A binder for this site on a bacterial 4-vinyl reductase (4VR) domain-containing protein faced a mixed surface, where oily side chains lay among charged groups and exposed backbone. Covering the oily parts generally pays, but any polar group stripped of its water needs a new partner.

The target sequence was: MPQPLDLTGHGMLALTRASLATLRSALLRDGGPDAAVYLQEAGYAGGDAMWEAFRRWLGERSEIPAESLDVQAFEQRASEFFRDAGWGSLSIGSMGDVVATLDSPDWGEADPSSAMDQPCCHLTTGMFADLFGRVAGAPVAVLEVECRSAGAPRCRFLVGSPAVMEQIYDDMGRGLPYEDAITAHA

The starting minibinder, 90 residues long, was: SESVRKYLRKLANYRGAKEWLERAHKEMKELEKKLAPLGKKLRELEARGETESEEYKKIDERYSELFRKLRHIQFRVPPDYEDRELRPED

A model of the two together, with the target as the first chain:
């Protein structure tokens, strides 16, 4: 019998979305040019606890360890876990055999009413970088390229090598749409 | 079917992953070298109570900028990978 998600494990607590949104908003408004980095660092610092919580939750539901699940099964379990944790649902895809995509229509860090001018789920990008790096057993980078806080109907995160992500980020800074930047690497 | 670990590891090791890690370590070392004298000067000015000077504010701003760059890199190269080499799936 699977058990409900248990957040009483070491290093975990529950925080309301409104509290998170308020703290994020204040930091983005007043934290200067490095506000995004601070949020990413906080997310990254929490990835170990999130990974441990996911593995414990999954261990009650599956004989196959998380990293050994095929991609479709992993997607299903990760989406269940993150929904139960209050973050939202996830879909996993790929683009050009270069990056994975993580998509969510309901991701809890995003605030559609905020009218941001850029993707800003920075805590999530940090957390996913640590989490999916542990899944891969290798460093990965994460970049949000579509965001519900910025008017998109979904959040979309790219996951891949730090080198490729750095190049994609630089290309986007020069005005290239991210889809075209990915195609250039394919 | 392919495990999620194998899939993500292929992406993680795509094109230049080892070279990126080497550049990251080199950049961290260069940032540390730049931070050391700035940090020393800040501590000296603080010890003399000169934290409101234009010199202090300028050095503090530069130190903070470089330190944030260093921390950002450090979170992308976790310490628990110290003895690991990136090994692309062949």
């Amino acid at each position: 019998m699977p058990q409900p998600l248990d957040l009483t494990g070491h290093g975990m607590l529950a925080l309301t979305r409104a509290s998170l949104a308020t703290l994020r908003s204040a930091l983005l408004r007043d934290g200067g040019p490095d506000a995004a980095v601070y949020l990413q660092e906080a997310g990254y610092a929490g990835g170990d606890a999130m990974w441990e919580a996911f593995r414990r939750w999954l261990g009650e539901r599956s004989e196959i360890p998380a990293e050994s699940l095929d991609v479709q099964a992993f997607e299903q379990r990760a989406s269940e876990f993150f929904r139960d944790a209050g973050w939202g649902s996830l879909s996993i895809g790929s683009m050009g055999d270069v990056v994975a995509t993580l998509d969510s229509p309901d991701w809890g860090e995003a605030d559609p009413s905020s009218a941001m001018d850029q993707p800003c789920c920075h805590l999530t990008t940090g957390m996913f970088a640590d989490l999916f790096g542990r899944v891969a057993g290798a460093p990965v980078a994460v970049l949000e390229v579509e965001c519900r806080s910025a008017g998109a109907p979904r959040c979309r995160f790219l996951v891949g090598s730090p080198a490729v992500m750095e190049q994609i980020y630089d290309d986007m800074g020069r005005g290239l749409p991210y889809e075209d930047a990915i195609t250039a690497h394919a | 079917s392919e495990s999620v670990r194998k899939y993500l590891r292929k992406l993680a090791n795509y094109r230049g992953a080892k070279e990126w890690l080497e550049r990251a370590h080199k950049e961290m070392k260069e940032l540390e070298k730049k931070l050391a004298p700035l940090g020393k000067k800040l501590r000296e000015l603080e010890a003399r109570g000169e934290t409101e000077s234009e010199e202090y504010k300028k050095i503090d701003e530069r130190y903070s900028e470089l330190f944030r760059k260093l921390r950002h890199i450090q979170f992308r190269v976790p310490p628990d990978y110290e003895d690991r080499e990136l090994r692309p799936e062949d």

All structures here were predicted, and every verdict on binding was computed from them rather than measured. Each mutant was compared with the parent, the best design up to that point.

With Y14Q, predicted binding improved. In the loop after binder helix 1, tyrosine had rested against target V98 and V164. Glutamine gave up that packing, kept the backbone hydrogen bond to target S161 and added a bond to the backbone of D97, which may have suited this loop better. The mutant became the parent.

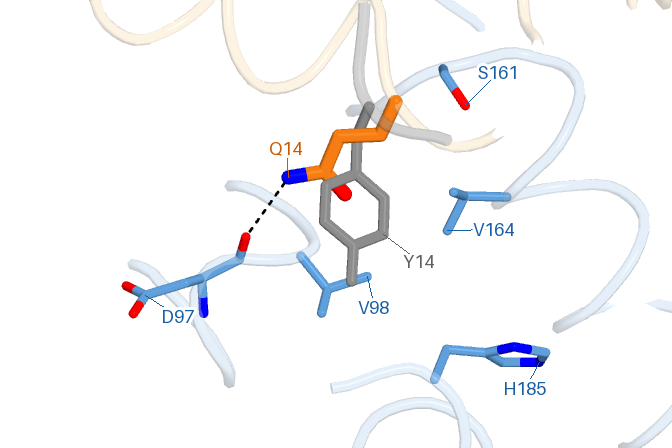
Y14Q, with the old side chain gray, the new one orange and target residues, including D97, V98 and S161, blue. Dashes in these pictures mark polar contacts in a single prediction; some don't hold up in repeat predictions, and the text doesn't count them.

With V4R in place, the binder was predicted to fall far short of the parent. The helix 1 valine had nestled against target E67, V71, F74 and V135, its backbone bonded to L69. Arginine yielded no reliable bound structure, probably because this largely nonpolar pocket could not house a long, charged group.

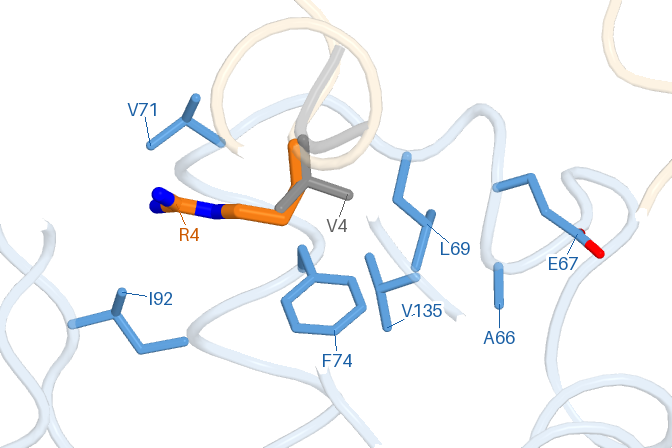
V4R with target V71, F74 and V135.

In A12V+P78L, the modelled interaction was weakened. Valine, like alanine, only grazed the target from helix 1, while leucine lost the loop proline's contacts with target Y44 and P139. The backbone bond from binder L11 to target S161 also disappeared. Neither edit could be blamed alone.

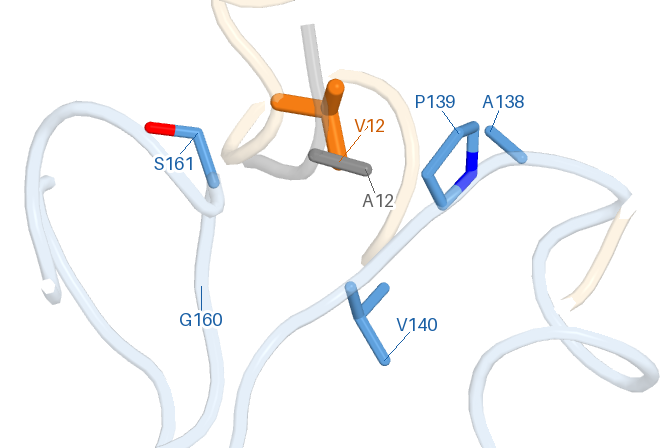
A12V near target P139, V140 and S161.

Set against the parent, F75M was about equal in predicted binding. This helix 3 phenylalanine had no consistent contact in the parent, whereas methionine lay against target Q40, E41 and Y44. The added packing brought no evident benefit, and the edit was dropped.

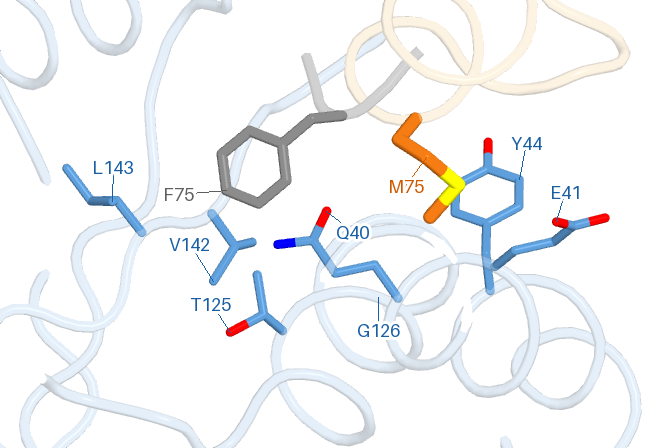
F75M beside target Q40, E41 and Y44.

For L8K, computed binding suffered badly. The helix 1 leucine had sat against target F132, V135 and A136, and the mutant could not be placed with confidence. Burying a charge on that oily patch likely cost too much.

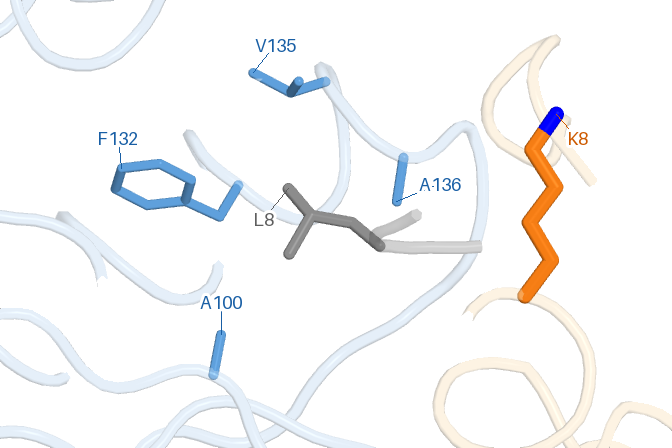
L8K overlaid on the parent's pose, with target F132, V135 and A136.

Carrying W20H, the binder appeared to match the parent in the predictions. From helix 2, histidine preserved tryptophan's packing against target P162, A163 and E166 and its hydrogen bond to E166. A smaller ring seemed sufficient, though the parent kept tryptophan.

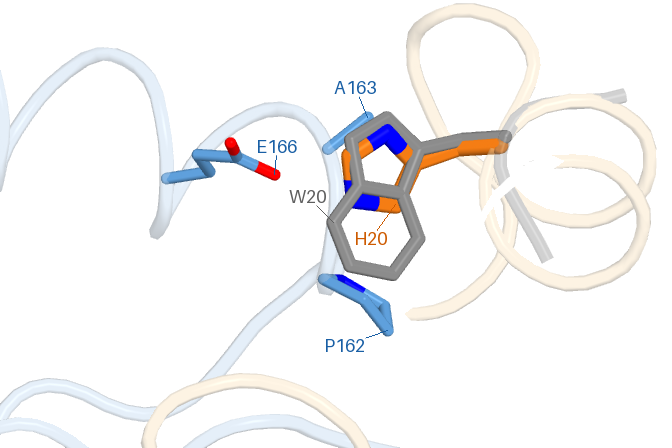
W20H with target P162, A163 and E166.

In V4N, the predicted interaction was weakened. Asparagine retained the backbone bond to target L69 and still touched F74 and V135, but lost E67 and V71. Even a small, neutral polar group seemed a poor substitute for valine's branched hydrocarbon.

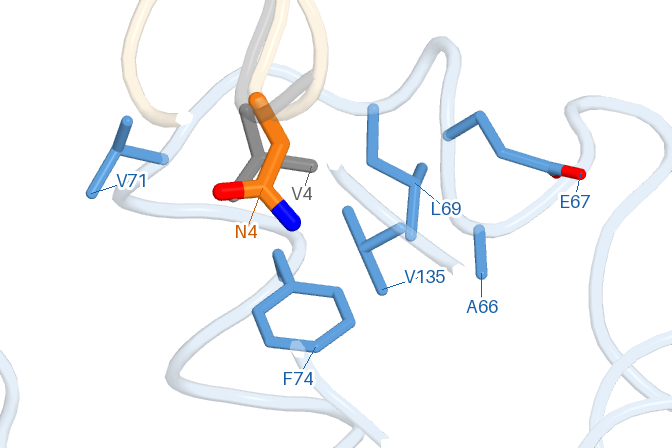
V4N among target E67, L69, V71 and F74.

Compared with the parent, V4K+W20H was far inferior in modelled binding, and no trustworthy pose emerged. Since W20H alone had been tolerated, the likely cause was lysine's charge in the pocket that valine had filled.

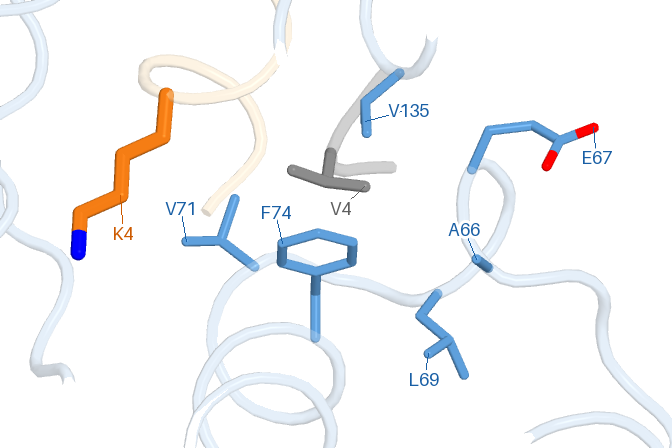
V4K overlaid on the parent's pose, with target V71, F74 and V135.

R84W left predicted binding essentially unaffected and was not kept. In the binder's tail loop, arginine had formed a salt bridge with target D130 while sitting near the like-charged R134. Tryptophan instead covered target G133 and G137 through P139, and binder Y7 and R15 lost contacts. Gains and losses may have cancelled.

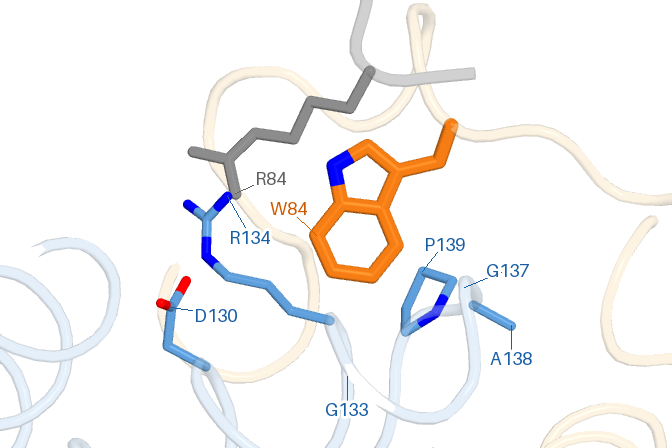
R84W, with the parent overlaid on the new pose, near target D130, R134 and P139.

With A12I, the binder was expected to underperform the parent. Isoleucine pressed against target V140, G160 and S161, which alanine had only brushed. The pose shifted, and despite some new contacts, binder V4, Y7 and L11 lost target V71, A100 and V98, respectively. Extra bulk apparently displaced helix 1.

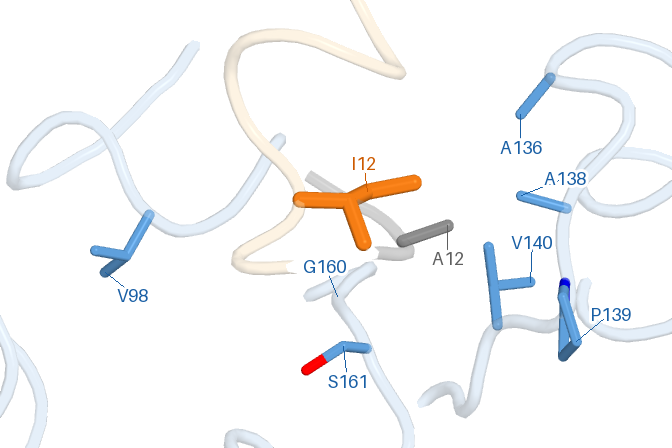
A12I beside target V140, G160 and S161.

In R76F, the computed interaction was greatly strengthened. The helix 3 arginine had touched only target E166, whereas phenylalanine also reached M165 and Y169, both natural partners for an aromatic ring. This may have seated the helix better, since binder H72 gained contacts with target E166 and Y169, and binder R71 a salt bridge with target D34. The new parent was Y14Q+R76F.

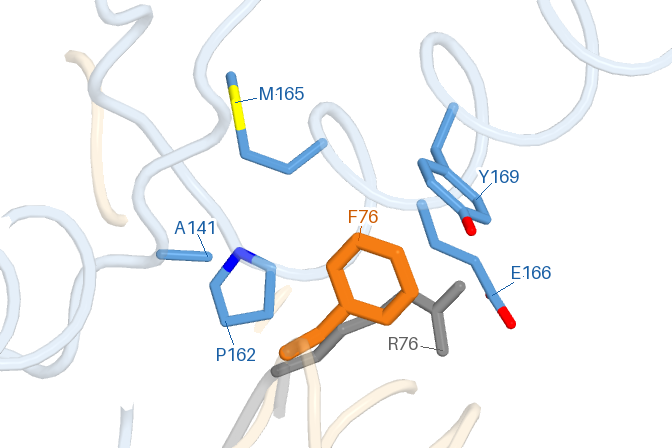
R76F with target M165, E166 and Y169.

Against that parent, R71W+F76V was predicted to bind far more weakly. Tryptophan forfeited the helix 3 arginine's salt bridges with target D34 and E41 and hardly touched the surface. Valine retained target M165 and E166 but not Y169. Either loss, or both, could have been responsible.

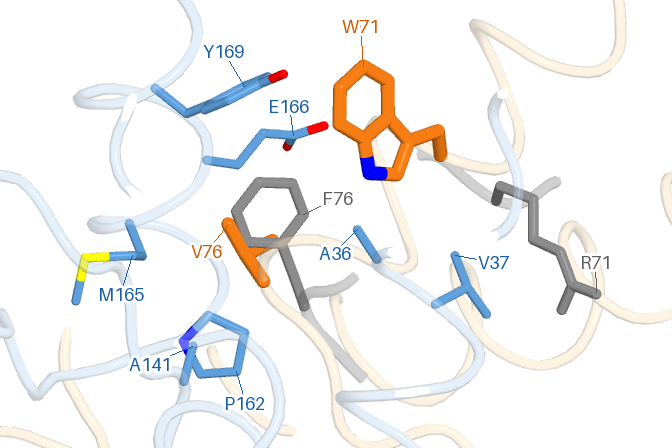
R71W+F76V with target V37, M165, E166 and Y169.

With L86Y+R87P, modelled binding improved. In the tail loop, leucine had only skimmed target P139, and arginine had lacked a lasting partner. Tyrosine lay across target G137, A138 and P139, and proline met G137. Rings plausibly suited this stretch of small residues, although the two contributions were not separated. Both edits joined the parent.

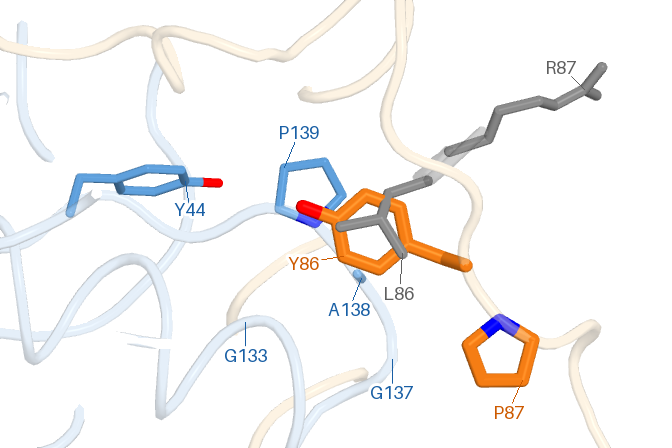
L86Y+R87P beside target G137, A138 and P139.

With R15I+L21F in place, predicted binding fell far below the parent's. Isoleucine lost the loop arginine's contacts with target V164 and H185, and binder Q14 lost its bond to target S161. On helix 2, phenylalanine touched target P139 and P162 as leucine had. A distorted loop or crowding by the larger ring might have been at fault.

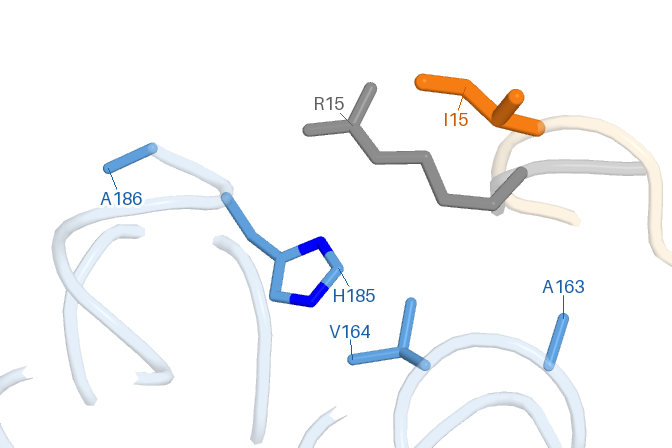
R15I near target A163, V164 and H185.

When F75M was made in this newer parent, the computed interaction was preserved. Methionine kept the backbone hydrogen bond to target Q40 but exchanged packing against Q40 and H122 for Y169. Either nonpolar side chain seemed acceptable, and phenylalanine stayed.

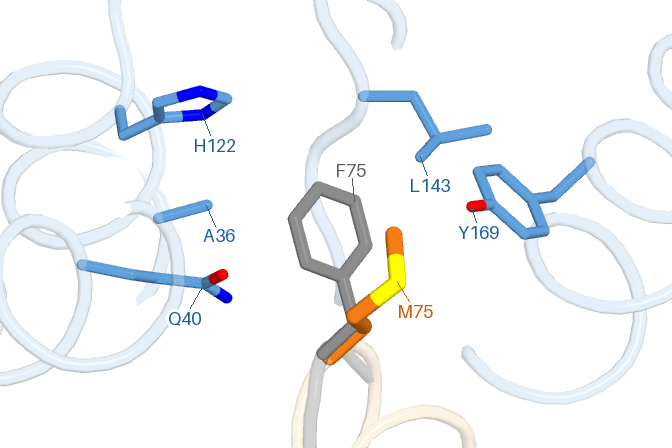
F75M with target Q40, H122 and Y169.

Beside the parent, R15G was practically indistinguishable in predicted binding and was not adopted. Glycine lost the hydrogen bond to target H185 and only brushed A163 and V164. Arginine's contacts thus looked dispensable, so their loss alone was unlikely to explain R15I+L21F.

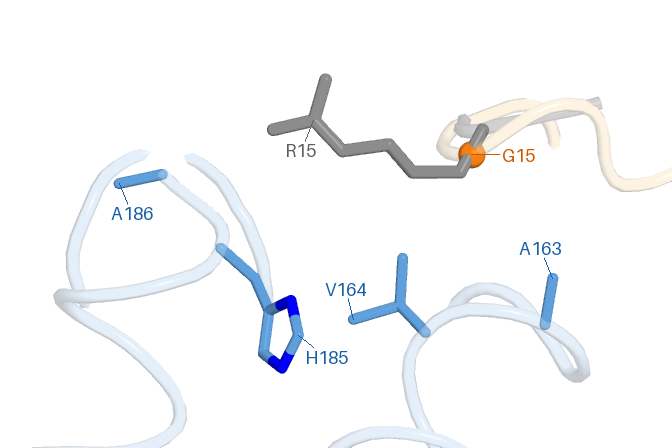
R15G near target A163, V164 and H185.

For E2K+R15N, expected binding was about the same, and neither edit was kept. Near the binder's N-terminus, lysine, like glutamate, scarcely reached target L69, D70 and V71. Asparagine, much like arginine, touched target V164 and hydrogen-bonded to H185.

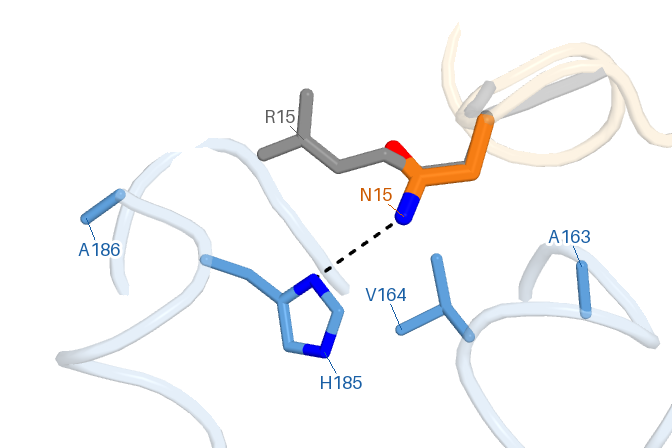
R15N with target V164 and H185.

With E2Q, the binder was predicted to match the parent, which was retained. Glutamine stayed at the fringe of target L69, D70 and V71, probably too peripheral for charge to matter. Binder R71 lost its contacts with target P33 at no apparent cost.

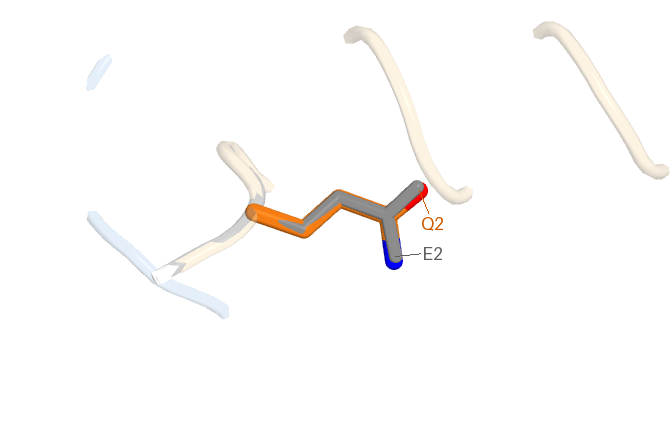
E2Q, with no target residue close enough to draw.

The best design overall was Y14Q+R76F+L86Y+R87P, which had a confidently modelled interface and ranked far above the start in predicted binding.

Its sequence was: SESVRKYLRKLANQRGAKEWLERAHKEMKELEKKLAPLGKKLRELEARGETESEEYKKIDERYSELFRKLRHIQFFVPPDYEDREYPPED

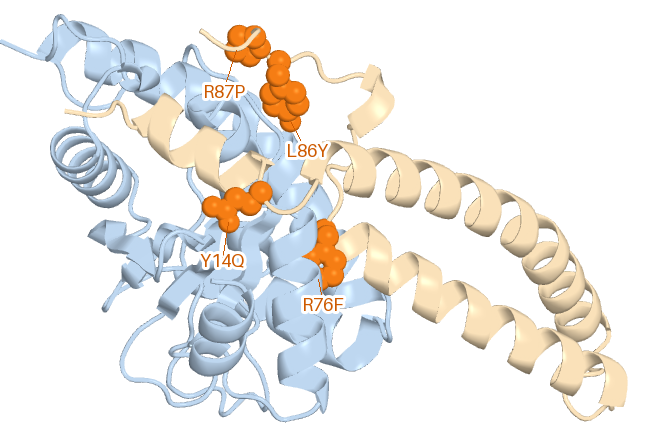
The final complex, with the target pale blue, the binder pale orange and side chains that differ from the start as orange spheres.

The predictions favored a binder anchored by nonpolar side chains on helices 1 and 3. Binder V4 fitted against target V71, F74 and V135, binder L8 against target F132, V135 and A136, and the aromatic binder F76 against target M165 and Y169. Support came from Q14 bonding to the target backbone and from the Y86 and P87 pair covering the target's G137 to P139 loop. Binder positions 2, 20, 75 and 84 tolerated the substitutions tried, and position 15 accepted glycine or asparagine.

The predictions disfavored polar or positively charged residues at binder position 4, lysine at 8 and bulk at 12. They also argued for retaining the binder's L21, P78 and salt-bridging R71, although those were changed only alongside other edits.